The starting design is an 84-residue minibinder that lays a three-stranded sheet and part of a helix against a bacterial HicB family antitoxin from a type II toxin-antitoxin system.

Target: MAVVKATAAEHVEMMILSKFQPSQSATKKLTLELEYDPKTHQYVAACPELDLATADDKEEEAVEDLVEAIKEYAQDYLERLDLFAGSPNRGAHLPLILLVASCISRADIRRLLVVPSKRMS

Starting design: MSDYRSRRREYELELDGIRFLVSRRRLRKEDGERVVVIAHVVAETPENVDLEEVDARQRLLQSVALLGSDEAFEEAIEEFRRLN

Every structure and binding effect described here is computed, not measured.

The binder's R8, R25, K29 and R34 form salt bridges along an acidic stretch of the target made up of D56, E61, D65, E72 and D76. On the binder's third strand, V41 and A43 make backbone hydrogen bonds to the target's S87–R90 loop, while H40 and V42 rest on a hydrophobic patch formed by target Y73, L83 and F84. This design is the first parent sequence. Edited residues always belong to the binder, and their contact partners to the target.

## Mutant 1: R25->G/R34->K

R25, on the second strand, pairs with target E72, and loop residue R34 with D56 and E61. The mutant underperforms in silico. The pose shifts, glycine makes no lasting contact, and lysine keeps only D56, so weaker charge pairing is a likely cause.

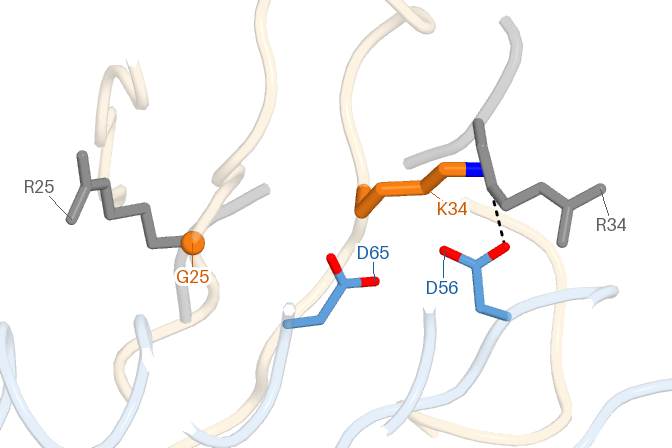
R34->K and R25->G with target D56 and D65; old side chains are gray, new ones orange and target residues blue. Dashes in these pictures mark polar contacts in a single prediction; only those that persist from model to model count as bonds in the text.

## Mutant 2: V36->A/A43->R/E44->A

Loop residues V36 and E44 lie against target D65 and L83 respectively, and A43 holds S87, P88 and N89. The modelled interface deteriorates. A44 reaches P88 in a shifted pose, but A36 and R43 only graze the target. Arginine may be too bulky for alanine's close backbone approach.

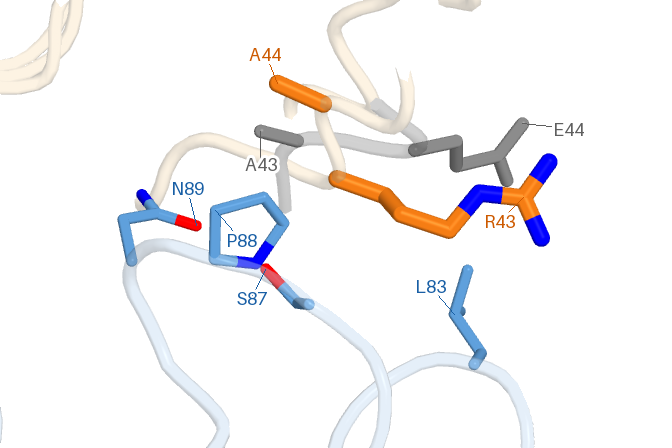
A43->R and E44->A beside target L83, S87, P88 and N89.

## Mutant 3: S6->V/V42->I

S6, on the first strand, has no stable partner, while V42 touches target L83 and F84. The pair is predicted to stabilize the complex, and this becomes the parent sequence. V6 now rests on E72, and I42 adds R90 to its contacts. Elsewhere, binder D3 pairs with target R106. Both edits plausibly add buried nonpolar surface, though their contributions cannot be separated.

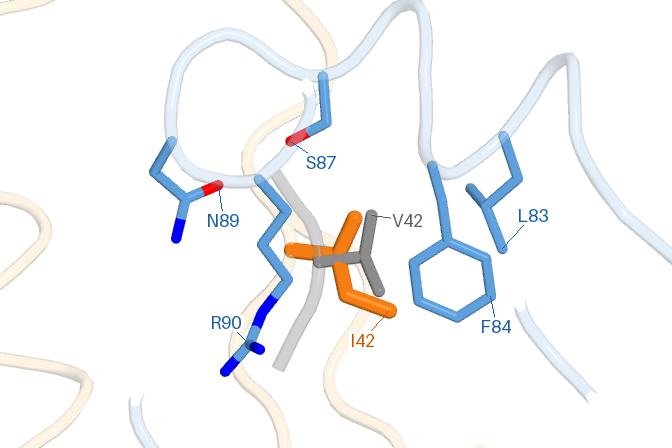
V42->I among target L83, F84, S87, N89 and R90.

## Mutant 4: E44->Y/L67->Q

E44 leans on target L83, and L67, in the first helix, on T40 and Q42. The calculation disfavors the change. Neither replacement holds a contact, and binder A43 leaves target P88, suggesting that packing is lost at two separate sites.

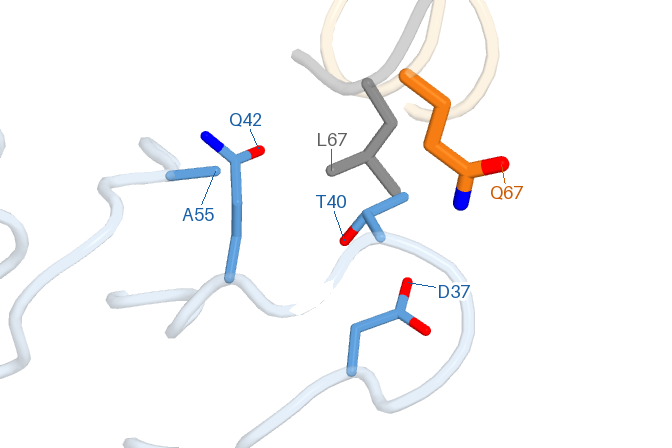
L67->Q near target D37, T40, Q42 and A55.

## Mutant 5: Y4->F/L21->I/V36->P

In the sheet, Y4 touches target E68 and L21 touches L83; V36 meets T54 and D65. By the model, this mutant is far less likely to bind. I21 keeps L83, but F4 and P36 disengage, and binder H40 loses target Y73 and R90. The scattered losses may explain the result without singling out an edit.

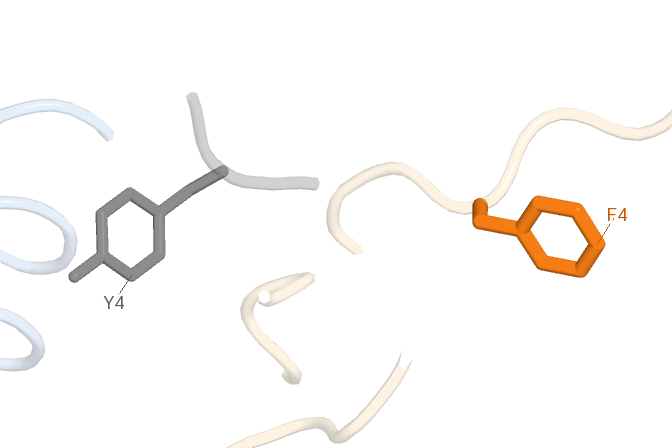
Y4->F, with the old binder overlaid on the new pose and no target residue close enough to draw.

## Mutant 6: R25->Q/E44->I

R25 now bridges both target E72 and D76, and E44 touches L83. The modelled interface deteriorates sharply. Q25 merely brushes D76, as I44 does L83, and binder V6 and R8 lose target E72. As with glycine, the missing positive charge at position 25 is a reasonable suspect.

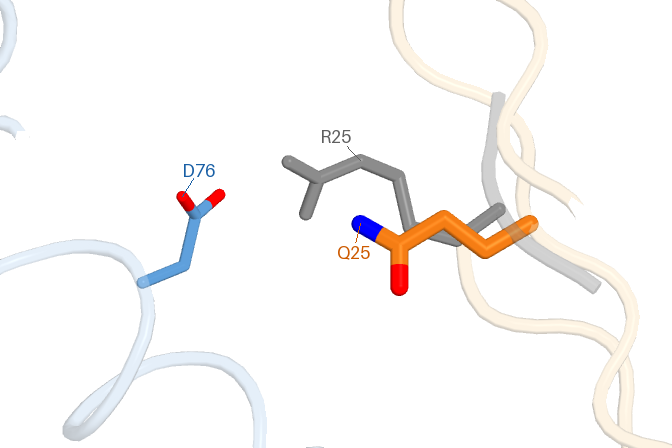
R25->Q beside target D76, with the old binder overlaid on the new pose.

## Mutant 7: D3->W/I42->Q

D3, near the N-terminus, pairs with target R106, while I42 sits among L83, F84 and R90. These edits are predicted to destabilize the complex. Neither new residue finds a steady partner. Tryptophan cannot form the salt bridge, and a polar amide probably suits the hydrophobic patch poorly.

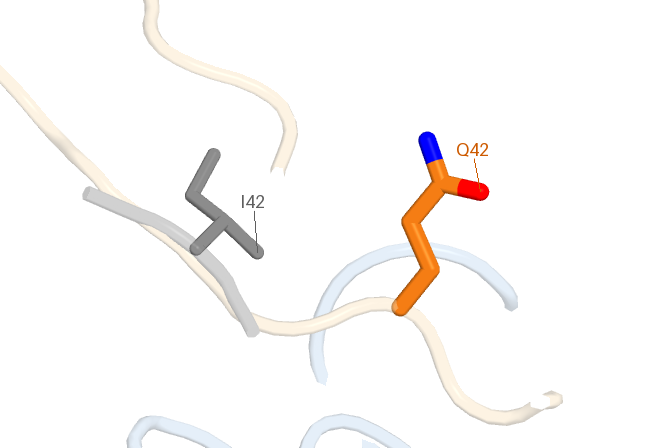
I42->Q in overlay, with no target residue near enough to show.

## Mutant 8: V36->P/H40->K/I42->V

V36 touches target T54 and D65, H40 lies against L52, Y73 and R90, and I42 covers L83, F84 and R90. The calculation strongly disfavors the combination. Yet K40 gains salt bridges to E72 and D76, V42 keeps the same partners, and P36 retains D65. Binder V6 and R8 lose packing on those two acids, so lysine may be competing with its neighbours.

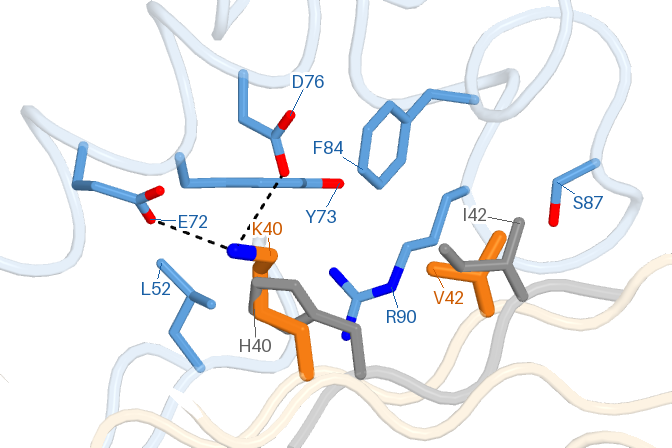
H40->K and I42->V with target L52, E72, Y73, D76, F84 and R90.

## Mutant 9: R8->H/A43->I

R8, on the first strand, bridges target E72 and D76, and A43 fits against the S87–R90 loop. The mutant underperforms badly in silico. In a shifted pose, H8 has no lasting contact and I43 only skims L83. Histidine is probably too short and too weakly charged, and isoleucine may crowd the loop.

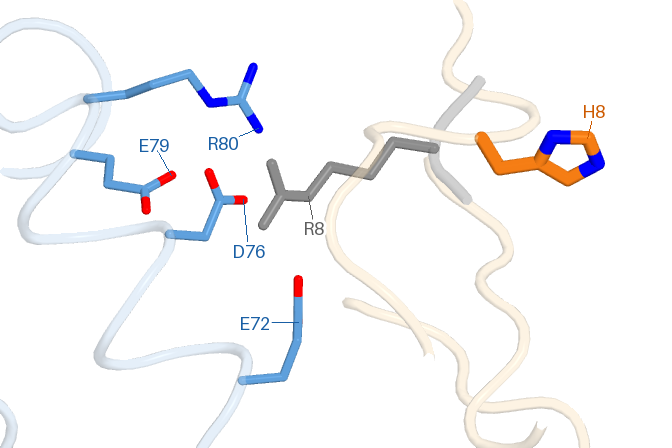
R8->H facing target E72, D76, E79 and R80.

## Mutant 10: R34->V/Q62->K

In the parent sequence R34 engages target D56, E61, E64 and D65, whereas Q62, on the first helix, hardly reaches D51, L52 and A53. A large destabilization is predicted. The binder moves, with K62 pairing with D51 and V34 resting on T54 and D65. The new salt bridge apparently cannot replace arginine's hold on the acidic cluster.

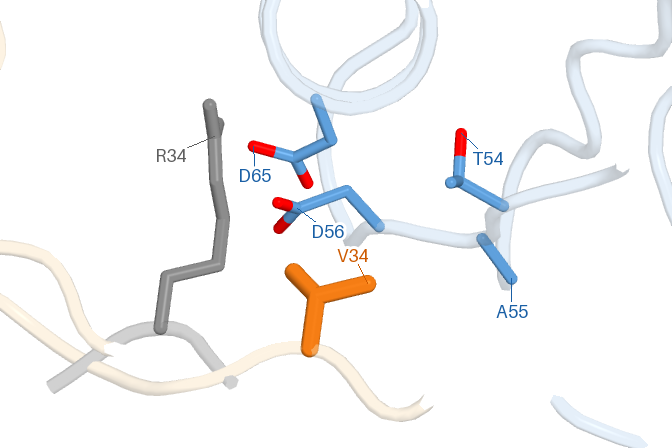
R34->V in overlay near target T54, A55, D56 and D65.

## Mutant 11: L27->V/V54->I

L27, on the second strand, contacts target E68, and V54, on the first helix, contacts N89. The model rates this mutant less likely to bind. I54 keeps N89, but V27 loses touch, and binder R8 loosens from target E72 and D76. The shorter side chain may give the sheet less support.

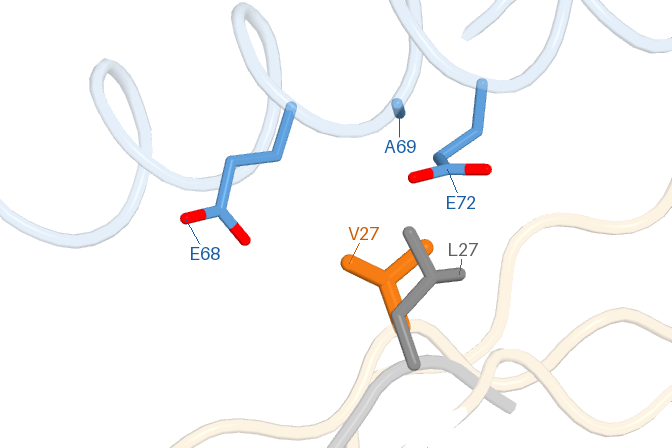
L27->V opposite target E68, A69 and E72.

## Mutant 12: E10->R/Q58->V

E10, on the first strand, pairs with target R80 but lies near the like-charged D76; Q58, on the first helix, hydrogen-bonds to R90. The modelled interface deteriorates markedly. R10 gains D76 but now faces R80, V58 has no partner, and the pose shifts. Reversing the charge seems only to exchange one repulsion for another, while a hydrogen bond is lost.

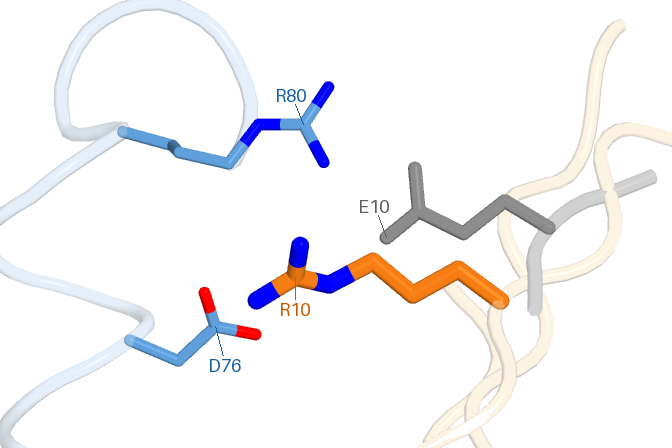
E10->R with target D76 and R80.

## Mutant 13: V41->W/A43->Q/Q58->Y

V41 and A43 bond through their backbones to the target's S87–R90 loop, and Q58 bonds to R90. The calculation disfavors this set. The binder shifts and W41 settles on L83, F84 and R90, but Q43 and Y58 make only glancing contact. The added packing probably fails to repay the lost hydrogen bonds.

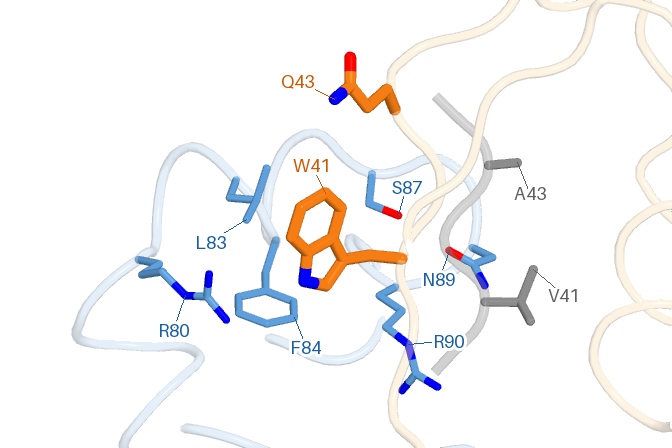
V41->W and A43->Q in overlay with target L83, F84, S87, N89 and R90.

## Mutant 14: R34->M/I38->R/I42->L

R34 holds the target's acidic cluster and I42 its hydrophobic patch, while I38, on the third strand, lightly touches A53, T54 and A69. The edits are predicted to destabilize the complex greatly. R38 reaches E72 and D76 in an altered pose, but binder V6 and R8 lose E72, M34 makes no salt bridges, and L42 scarcely touches. Two anchors appear to be weakened at once.

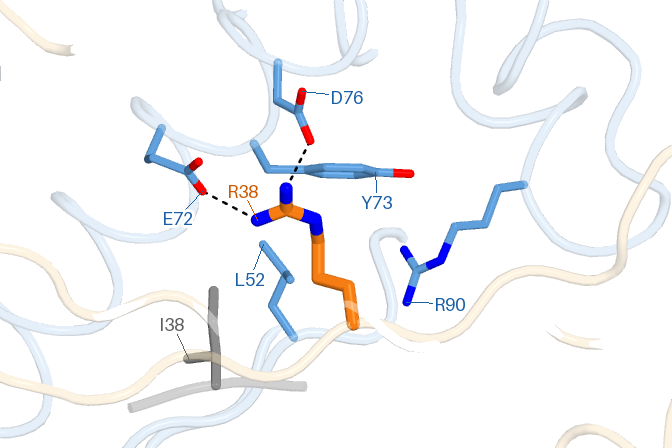
I38->R in overlay among target L52, E72, Y73, D76 and R90.

## Mutant 15: D3->Y/L51->Q

D3 pairs with target R106, and L51, on the first helix, covers P88 and N89. The mutant underperforms by a wide margin in silico. Y3 hydrogen-bonds to D65 and lies on E68 and R106, while Q51 bonds to the P88 backbone. The cost may lie in leucine's lost packing, or in binder Y4, V6 and R8 losing contacts with target E68 and E72.

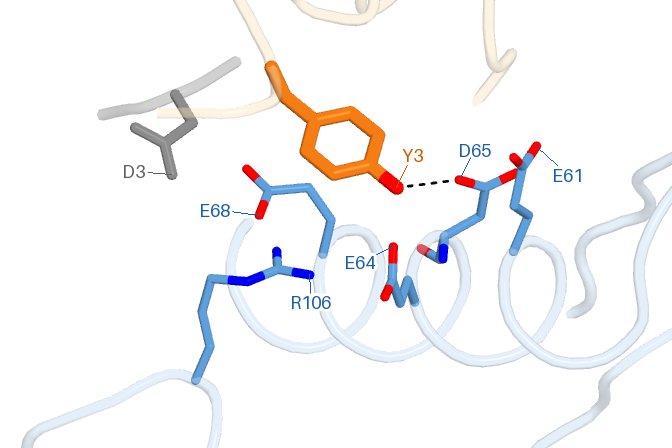
D3->Y near target E61, E64, D65, E68 and R106.

## Mutant 16: V36->P/I38->T/Q58->D

V36 touches target T54 and D65, I38 grazes A53, T54 and A69, and Q58 hydrogen-bonds to R90. The modelled interface improves, and this becomes the parent sequence. T38 hydrogen-bonds to the A53 backbone, D58 forms a salt bridge with R90, and P36 stays on D65. Binder S2 and Y4 take over target R106 from D3. The new polar pairings are a plausible explanation, though no edit is isolated. Proline also appeared in mutants 5 and 8, a warning against judging one edit by a combined result.

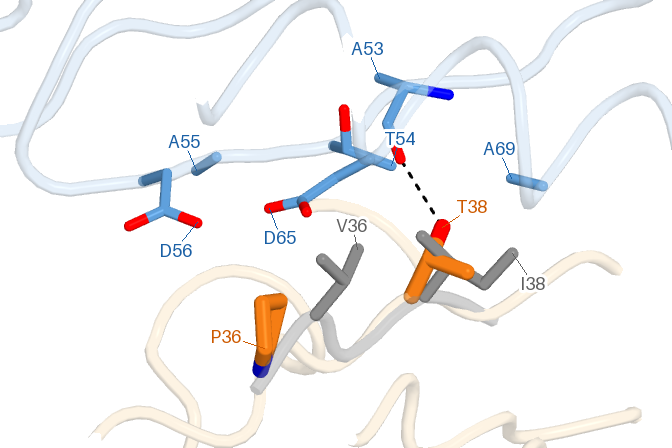
V36->P and I38->T in overlay with target A53, T54, D65 and A69.

## Mutant 17: H40->V/Q62->R

H40 lies against target L52, Y73 and R90, and Q62 now hydrogen-bonds to the backbone of D51 and A53. Binding is less likely, by the model. V40 trades L52 for F84. R62 pairs with D51 but gives up the backbone bonds and approaches the positive R90, which may outweigh the gain.

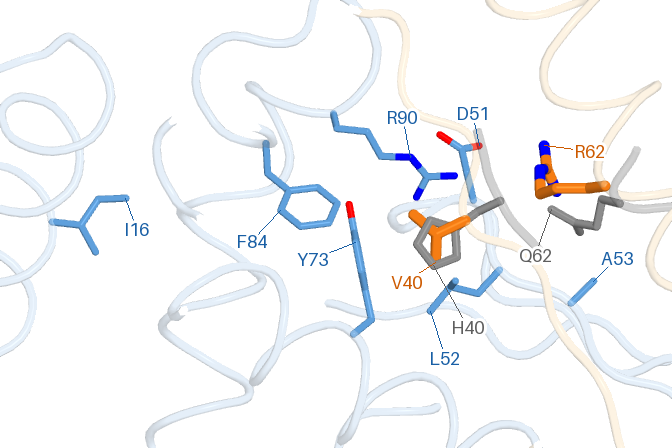
H40->V and Q62->R with target D51, L52, A53, Y73, F84 and R90.

## Mutant 18: L21->P/R82->Q

L21 rests on target L83, while R82, in the second helix, has no regular partner. The calculation heavily disfavors this mutant. It yields no reliable placement of the binder, so contacts cannot explain the result. Proline lacks a backbone NH and might disrupt the second strand.

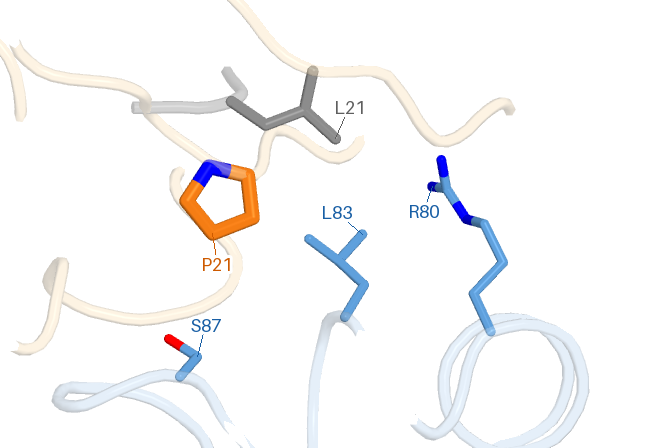
L21->P laid onto the earlier pose, near target R80, L83 and S87.

## Mutant 19: P36->K/V54->A/E75->V

P36 touches target D65 and V54 touches N89; E75, in the second helix, makes no steady contact. The complex is predicted to be much less stable. The pose shifts, K36 only brushes the target, and neither A54 nor V75 engages it. Binder S2 and Y4 also lose their bonds to target R106 and D65, suggesting that the loosening spreads beyond the edited sites.

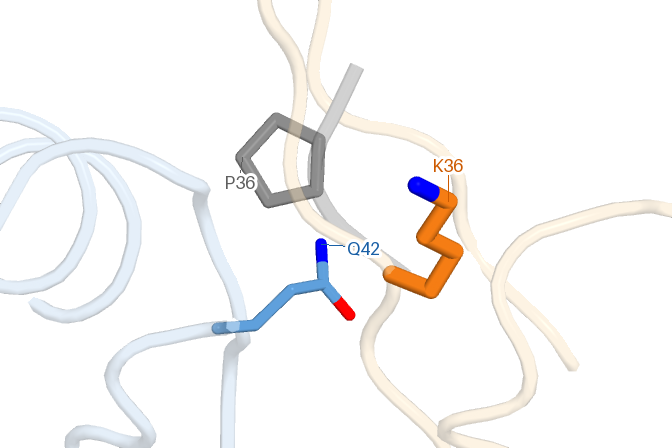
P36->K in overlay beside target Q42.

## What the target wants

The best design is mutant 16, carrying S6->V/V36->P/I38->T/V42->I/Q58->D. It far outperforms the starting design in silico, and its interface is confidently predicted.

Final design: MSDYRVRRREYELELDGIRFLVSRRRLRKEDGERVPVTAHVIAETPENVDLEEVDARDRLLQSVALLGSDEAFEEAIEEFRRLN

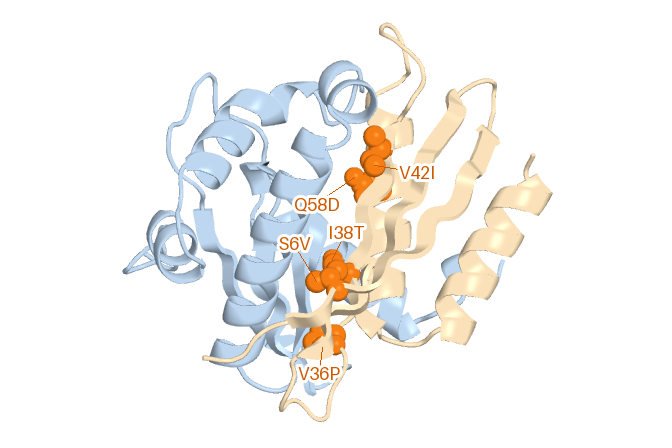
The final complex, with the target pale blue, the binder pale orange and side chains that differ from the start as orange spheres.

The predictions favor arginines at binder positions 8 and 25, facing target E72 and D76, and at 34, beside the acids around D56. They favor nonpolar side chains at 21 and 42 for the target's L83 patch, and at 51 and 54 for P88 and N89. Binder Y4, V6 and H40 extend the packing, while compact V41 and A43 appear to let the backbone bond to the target's S87–R90 loop. The preferred polar contacts are a hydroxyl residue at 38 and an amide at 62 for the target backbone around A53, and an acid at 58 for R90.

Because the edits came in groups, each preference is an inference. On that basis, the predictions discourage removing the anchoring arginines, enlarging positions 41 and 43, making 42 or 51 polar, adding positive charge at 10, 38, 40 or 62, and placing proline within the second strand. A new salt bridge seems to help most when the surrounding contacts survive.